Client: The target is carbonic anhydrase from Candidatus Berkelbacteria: MENIMSHIAPNIVVACVDFRFQNEFLAHCNKQLGNKTFDYLTYPGASKAILDRKSRDAIFSAISTLVKIHQTEMVVILDHIDCGAYGGSVRFSNIKDEINFHKEKLTEAGELLTKEFPEIKVGLLIYNYRQNKLLTV

The starting minibinder is: QYFGFPFDANGNEVDEDDPDDELLDDNSPIAKATVAALSKILGLSDEDSMVALKLYLYRGPDDAARYIEKRRRAAQ

Computed backbone of the complex, before any changes:
Amino acid sequence: MENIMSHIAPNIVVACVDFRFQNEFLAHCNKQLGNKTFDYLTYPGASKAILDRKSRDAIFSAISTLVKIHQTEMVVILDHIDCGAYGGSVRFSNIKDEINFHKEKLTEAGELLTKEFPEIKVGLLIYNYRQNKLLTV
Amino acid sequence: QYFGFPFDANGNEVDEDDPDDELLDDNSPIAKATVAALSKILGLSDEDSMVALKLYLYRGPDDAARYIEKRRRAAQ
């Protein structure tokens, strides 16, 4: 076991608090980004939290701090199907409409991130737990 | 703006081969027929039965059962 640990985390993941998917979110992020490479910031709805002004202010304040102390290069917004903050899957006529809804919300949230942090790359993901798959927007 | 990033997502596409997608599509004939049959069995409206079906398929039998009981009480 190493006693030395880098203070650089090139990524921030903004994910939903949904208790059902905590392990799957972290497993996918560890696999794709690498272990110990990202700050993990959770709020109900993920993209919705960025779109809503009150939570956006808090999240963007946290991102600003992390960019300085961990030298962040990319922010990933991780939405998921059956998201309670958006009313759950029951509100959509089908899975295609639900996924398109998240694509639109993620794109809008990503535009706000880019406006505030123009040097930061933005990743936009939807987790489909029914198939255990990530979709890139 | 959204240039490539390190995620190896499964094809960047919606997987439309999910066998439950047809039942989850409100407009599909099999979904409509299933909802109509469920309404008859459950004693609920087609709208409430459609929600119960979706809850069953997305979340499982416990969530569906709780919704059904709630709606039965509201109908009294």

Consultant: All structures and binding effects discussed here are computed predictions, not measurements.

Client: Round one tries binder replacements D25->N and L55->M. D25 rests against target N94, and helical L55 against target V90.

Consultant: Predicted affinity holds level, so the parent sequence stays. Both new residues keep those contacts, suggesting that neither the charge at 25 nor the branching at 55 is essential.

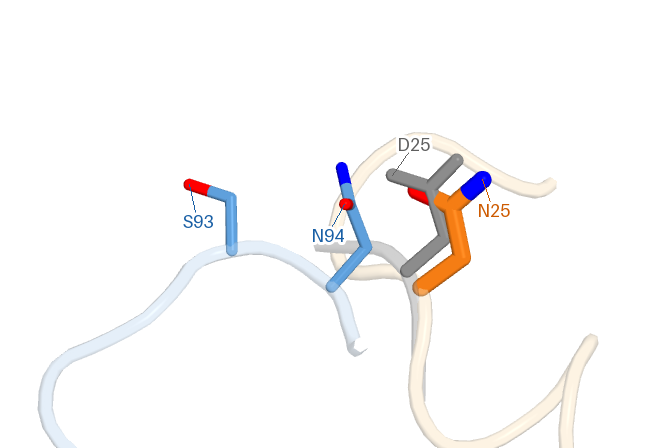
D25->N near target S93 and N94, with the old side chain gray, the new one orange and target residues blue. Dashes in these pictures mark polar contacts in a single prediction; the text counts only contacts that most of the models share.

Client: What about G4->N, D8->E and N10->D in the binder's long opening loop? Only D8 touches the target, grazing Q32.

Consultant: Predicted affinity rises, and this becomes the parent sequence. E8's backbone hydrogen-bonds to target Q32, while N4 brushes target V122. Binder D10 and G11 form backbone hydrogen bonds with target L134 and T136, respectively. Pairing with that strand probably helps, though no single replacement can take credit.

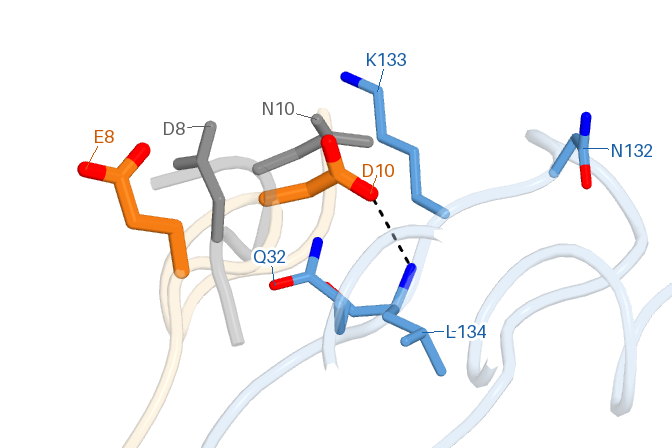
N10->D and D8->E with target Q32, K133 and L134.

Client: And A9->H with Y58->L? A9 contacts target L134; helical Y58 lies against target S89 and R130, its backbone bonding to target Y129.

Consultant: Predicted affinity falls. L58 keeps those contacts and H9 shifts to target T136, but binder G11 and L57 each lose a hydrogen bond. The replacements may unsettle their neighbours.

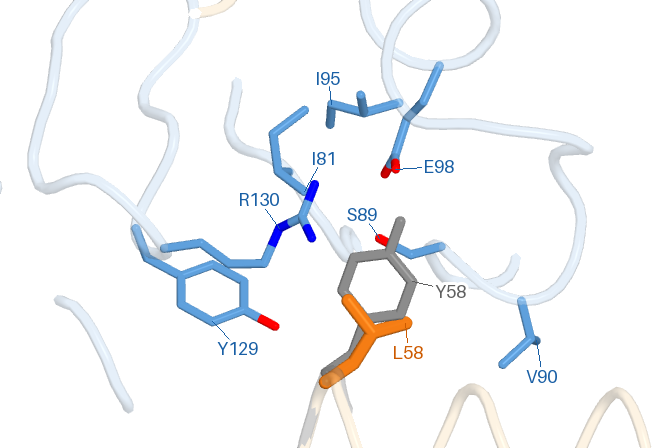
Y58->L among target S89, Y129 and R130.

Client: Next come Q1->L, E8->V and K54->I. Q1 has no stable contact, E8 bonds to target Q32, and helical K54 hydrogen-bonds to the backbone of target V90 and F92.

Consultant: Predicted affinity falls sharply, with no reliable bound arrangement. Isoleucine lacks lysine's hydrogen-bonding tip, which is one plausible cause.

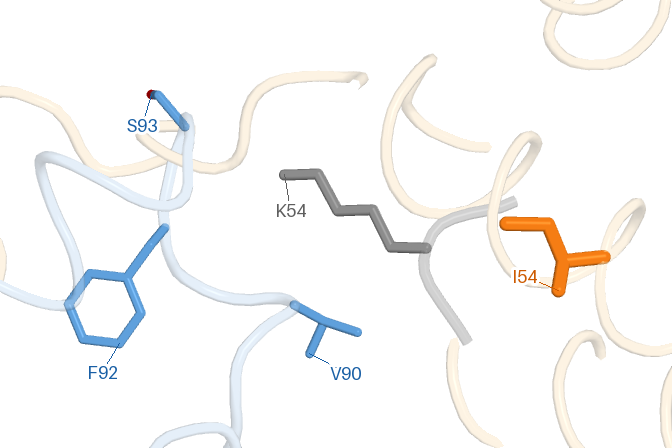
K54->I overlaid on the earlier pose, near target V90 and F92.

Client: How about D18->L, K54->Y and R59->L? K54 holds that same target loop, while D18 and R59 form salt bridges with target R130 and D82, respectively.

Consultant: There is a steep fall in predicted affinity, and the binder's placement becomes uncertain. All three charges disappear together, so the blame cannot be divided.

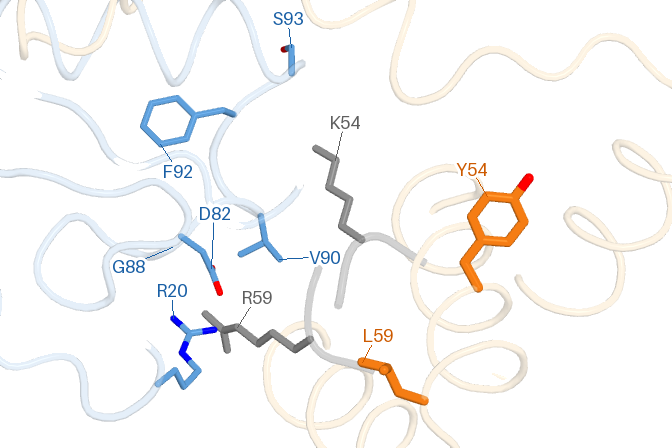
K54->Y and R59->L overlaid on the earlier pose, near target D82, V90 and F92.

Client: Round six pairs F3->P with D21->F. F3 lies against target G110, E111, V122 and L124; D21 skims target I95.

Consultant: Predicted affinity rises, and both enter the parent sequence. P3 sits against target T114 and V122, and F21 against target I95. A nonpolar ring should suit isoleucine better than a carboxylate does, and proline may stiffen the loop. The gain comes despite lost salt bridges to target K133 and R130.

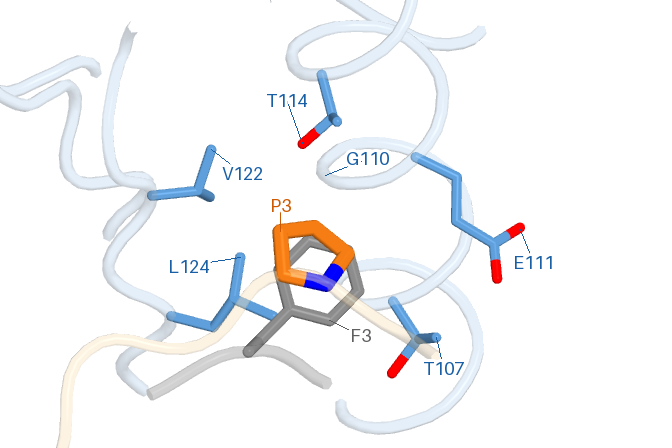
F3->P beside target E111, T114 and V122.

Client: What of D15->L, V51->L and L57->I? D15 contacts target Q131 and K133, V51 grazes target V90, and L57's backbone bonds to target R130.

Consultant: Predicted affinity falls a long way. L51 meets target V90 and I57 keeps the bond, but L15 moves to target I95, K96 and I99. Binder D10 and G11 lose their strand pairing, perhaps because the loop is pulled out of place.

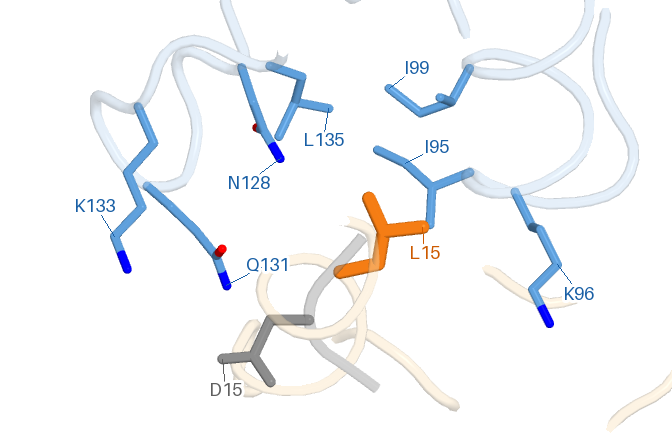
D15->L with target I95, I99, Q131 and K133.

Client: Then Y2->E, A9->H and L24->I? Y2 rests on target T107 and L124, A9 lightly touches the target around L134, and L24 does so around N94.

Consultant: No dependable complex emerges, and predicted affinity falls heavily. Placing a charge by target L124 could be costly, though H9 also appeared in an earlier loss.

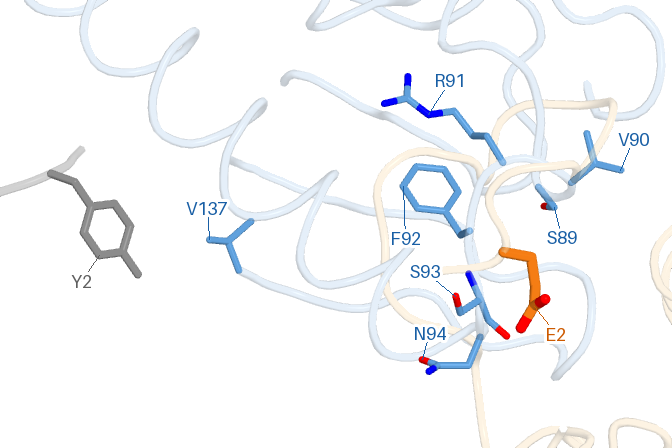
Y2->E overlaid on the earlier pose, with target V90, F92 and V137.

Client: Round nine combines F7->D and D18->T. F7 nestles among target Q32, L33, V76, G123 and L125; D18 touches target Q131.

Consultant: The fall in predicted affinity is large, and the binding position is unresolved. Aspartate would bring charge into a mostly hydrophobic patch, a likely penalty.

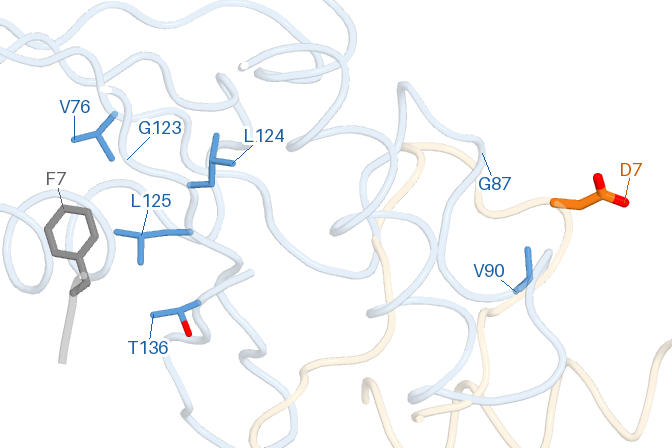
F7->D overlaid on the earlier pose, near target V76 and L125.

Client: And F7->Y, D15->T and Y58->Q? F7 occupies that patch, D15 meets target Q131 and K133, and Y58 now contacts target I81 as well as S89 and R130.

Consultant: Again predicted affinity falls sharply. T15 hydrogen-bonds to both its partners, but Y7 retains only target Q32 and L33, and Q58 only its backbone bond to target Y129. Lost packing at either ring position may outweigh the new bonds.

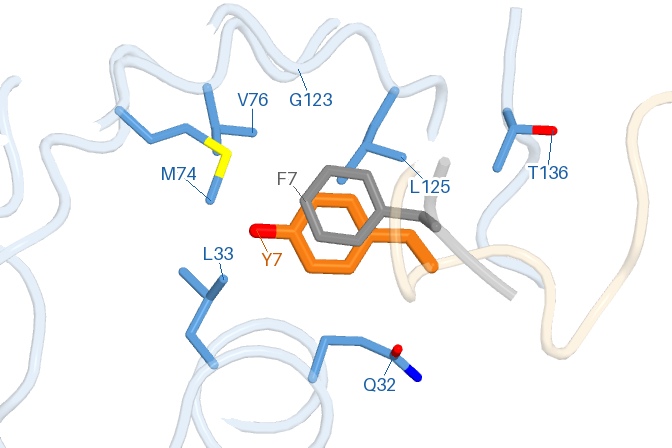
F7->Y with target Q32, L33, V76 and L125.

Client: What about F5->W, E13->I and V14->T? F5 touches target M74 and pairs with target V122's backbone, E13 brushes target L135, and V14 contacts target I95 and I99.

Consultant: Predicted affinity falls. W5 moves to target V76, L125 and T136, I13 only skims the target, and T14 loses its contacts. Binder G11's strand pairing also goes, so the larger ring or the more polar T14 may displace the loop.

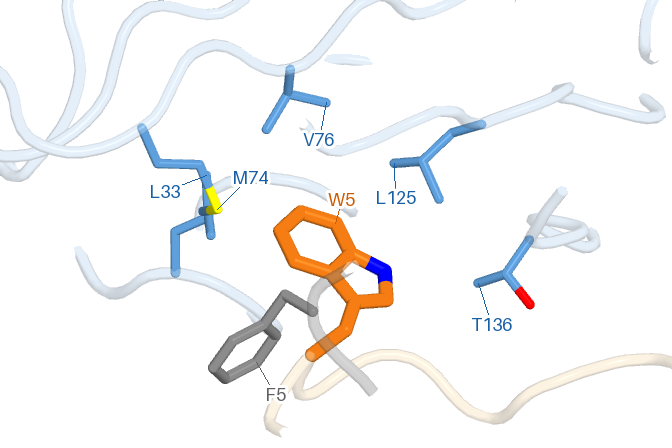
F5->W near target M74, V76 and L125, with the old binder overlaid on the new pose.

Client: Suppose N12->R and K54->R? N12's backbone bonds to target K103, and K54 to the backbone of target V90 and F92.

Consultant: Predicted affinity falls steeply, leaving no trustworthy pose. Positive charge at 54 may not suffice if the site needs lysine's compact tip. Alternatively, R12 may repel target K103.

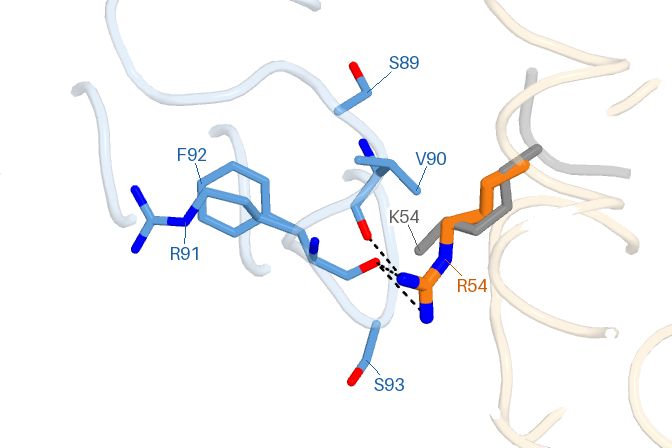
K54->R beside target V90 and F92.

Client: Next are F7->Q and F21->I, whose rings lie on the target's L125 patch and I95, respectively.

Consultant: The binder finds no convincing placement, and predicted affinity falls greatly. Aspartate, tyrosine and glutamine all add polarity at 7, which this patch seems to disfavor, though none is tested alone.

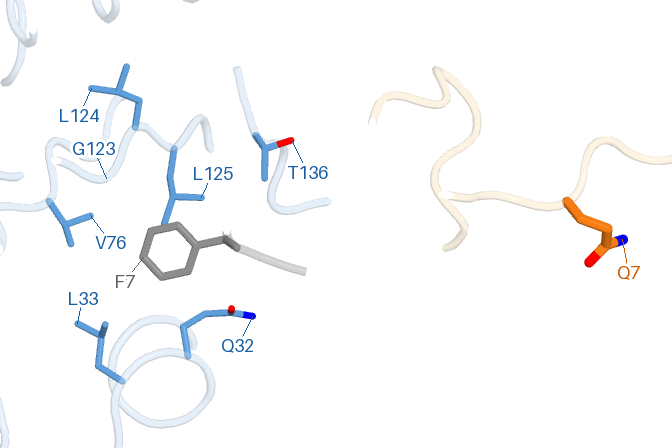
F7->Q overlaid on the earlier pose, near target L33, V76 and L125.

Client: And E8->D with Y58->S? E8 now only grazes target Q32; Y58 lies against target I81, S89 and R130.

Consultant: Predicted affinity falls far, with the pose in doubt. The starting design accommodates D8, so suspicion rests on the missing ring, which leucine and glutamine also lack.

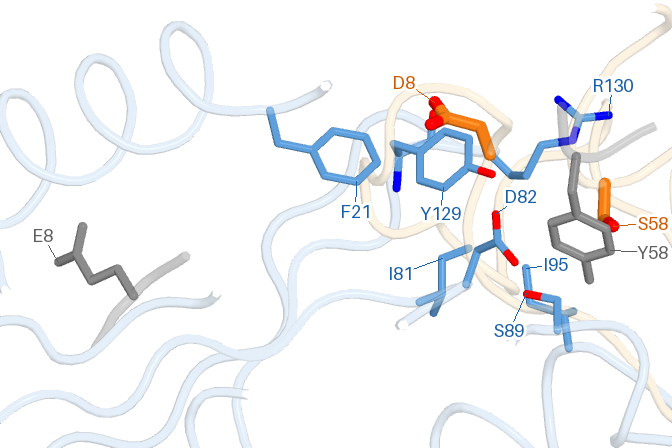
Y58->S and E8->D overlaid on the earlier pose, with target I81, S89 and R130.

Client: Round fifteen brings N4->S and F5->V. N4 brushes target V122 and V137; F5 contacts target M74 and V122.

Consultant: Predicted affinity is essentially unchanged, and the parent sequence stands. S4 has no lasting contact and V5 just reaches target V122. These positions appear to tolerate smaller residues, perhaps helped by new contacts at binder A9, V14 and D15.

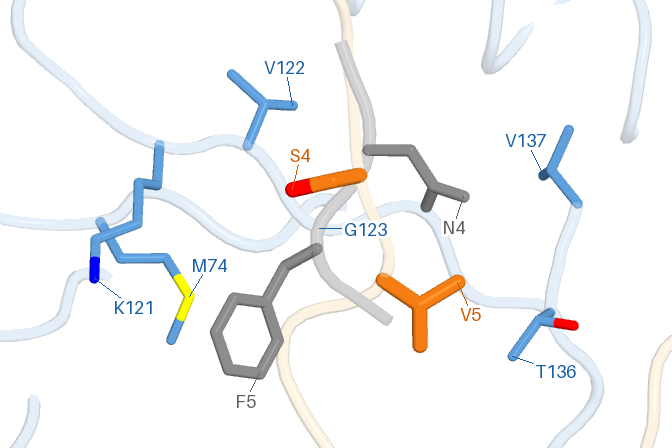
F5->V and N4->S near target M74, V122 and V137.

Client: What about D26->E and V51->I? D26 pairs backbones with target S93, and V51 grazes target V90.

Consultant: Predicted affinity rises, giving a new parent sequence. E26 keeps the pairing and adds a side-chain hydrogen bond to target S93, while I51 still only grazes target V90. Glutamate's longer reach is a plausible reason, although I51 may contribute.

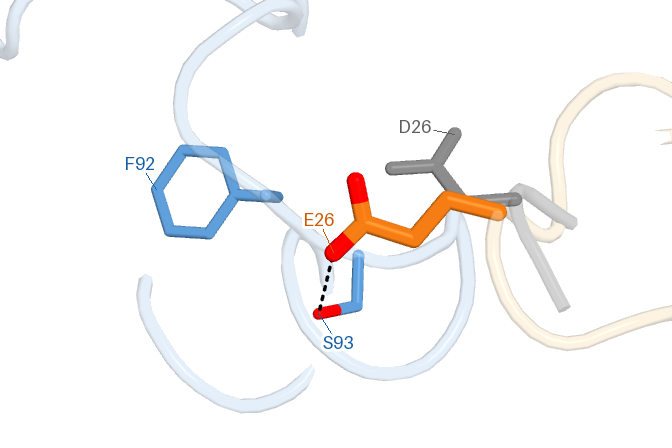
D26->E beside target F92 and S93.

Client: Then D63->E and R71->A, in the binder's third helix? Neither old residue contacts the target steadily.

Consultant: Predicted affinity falls. The new residues make no contact either, though binder D18 loses a salt bridge to target R130 that the parent sequence had regained. Any effect is presumably indirect.

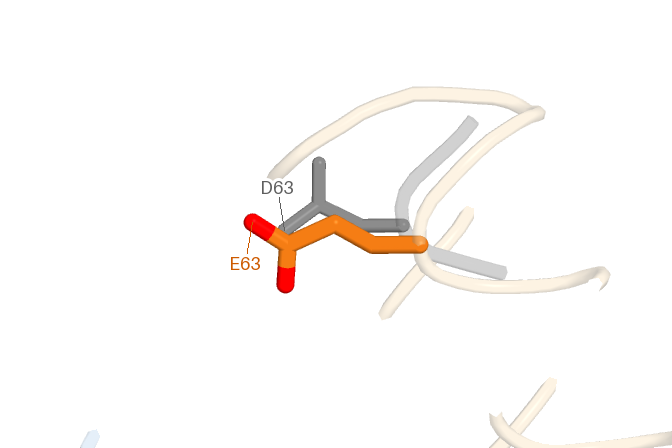
D63->E, with no target residue close enough to show.

Client: And E47->K together with D63->E and R71->A? E47, in the second helix, also lacks steady target contact.

Consultant: Here too predicted affinity falls. All three stay clear of the target, while binder N4 and F7 lose touch with target L124 and G123, respectively. The contacts offer no clear explanation.

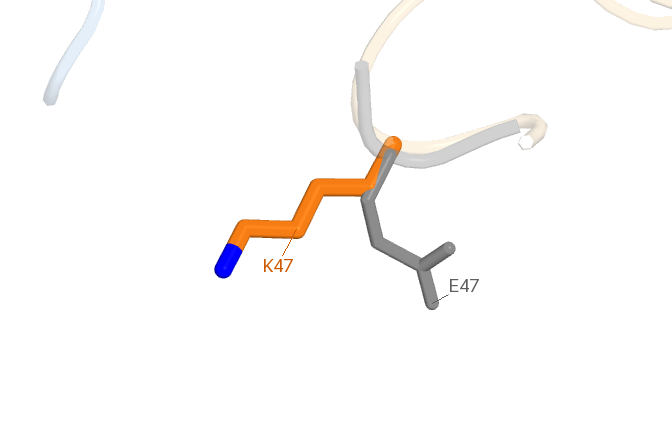
E47->K, with no target residue close enough to show.

Client: Which design comes out best?

Consultant: The one from round sixteen, carrying F3->P, G4->N, D8->E, N10->D, D21->F, D26->E and V51->I. Its predicted affinity is far above the start's, with a confidently modelled interface: QYPNFPFEADGNEVDEDDPDFELLDENSPIAKATVAALSKILGLSDEDSMIALKLYLYRGPDDAARYIEKRRRAAQ

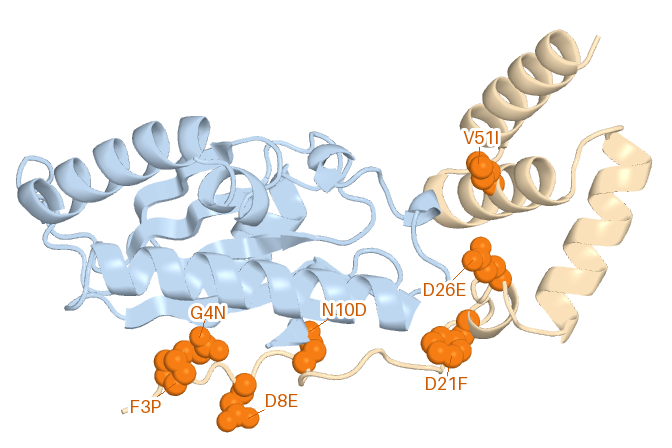
The final complex, with the target pale blue, the binder pale orange and changed side chains as orange spheres.

Client: So what does this target want?

Consultant: The predictions favor phenylalanine at binder 7 against target L33, V76 and L125, and nonpolar residues at 14 and 21 against target I95. They favor D10 and G11 paired with the target's L134 to T136 strand, and acidic residues at 15, 16, 18 and 20 facing target K133, K96 and R130. Around the target's S89 to S93 loop, they favor binder E26, K54 and Y58, with binder R59 bridging to target D82.

Binder positions 4, 25 and 55 look more forgiving, as does a smaller residue at 5. The predictions discourage polarity at 7, replacing K54, losing the ring at 58 and disturbing the strand pairing, and even distant helix replacements can cost. Since replacements always come in groups, each individual preference remains an inference.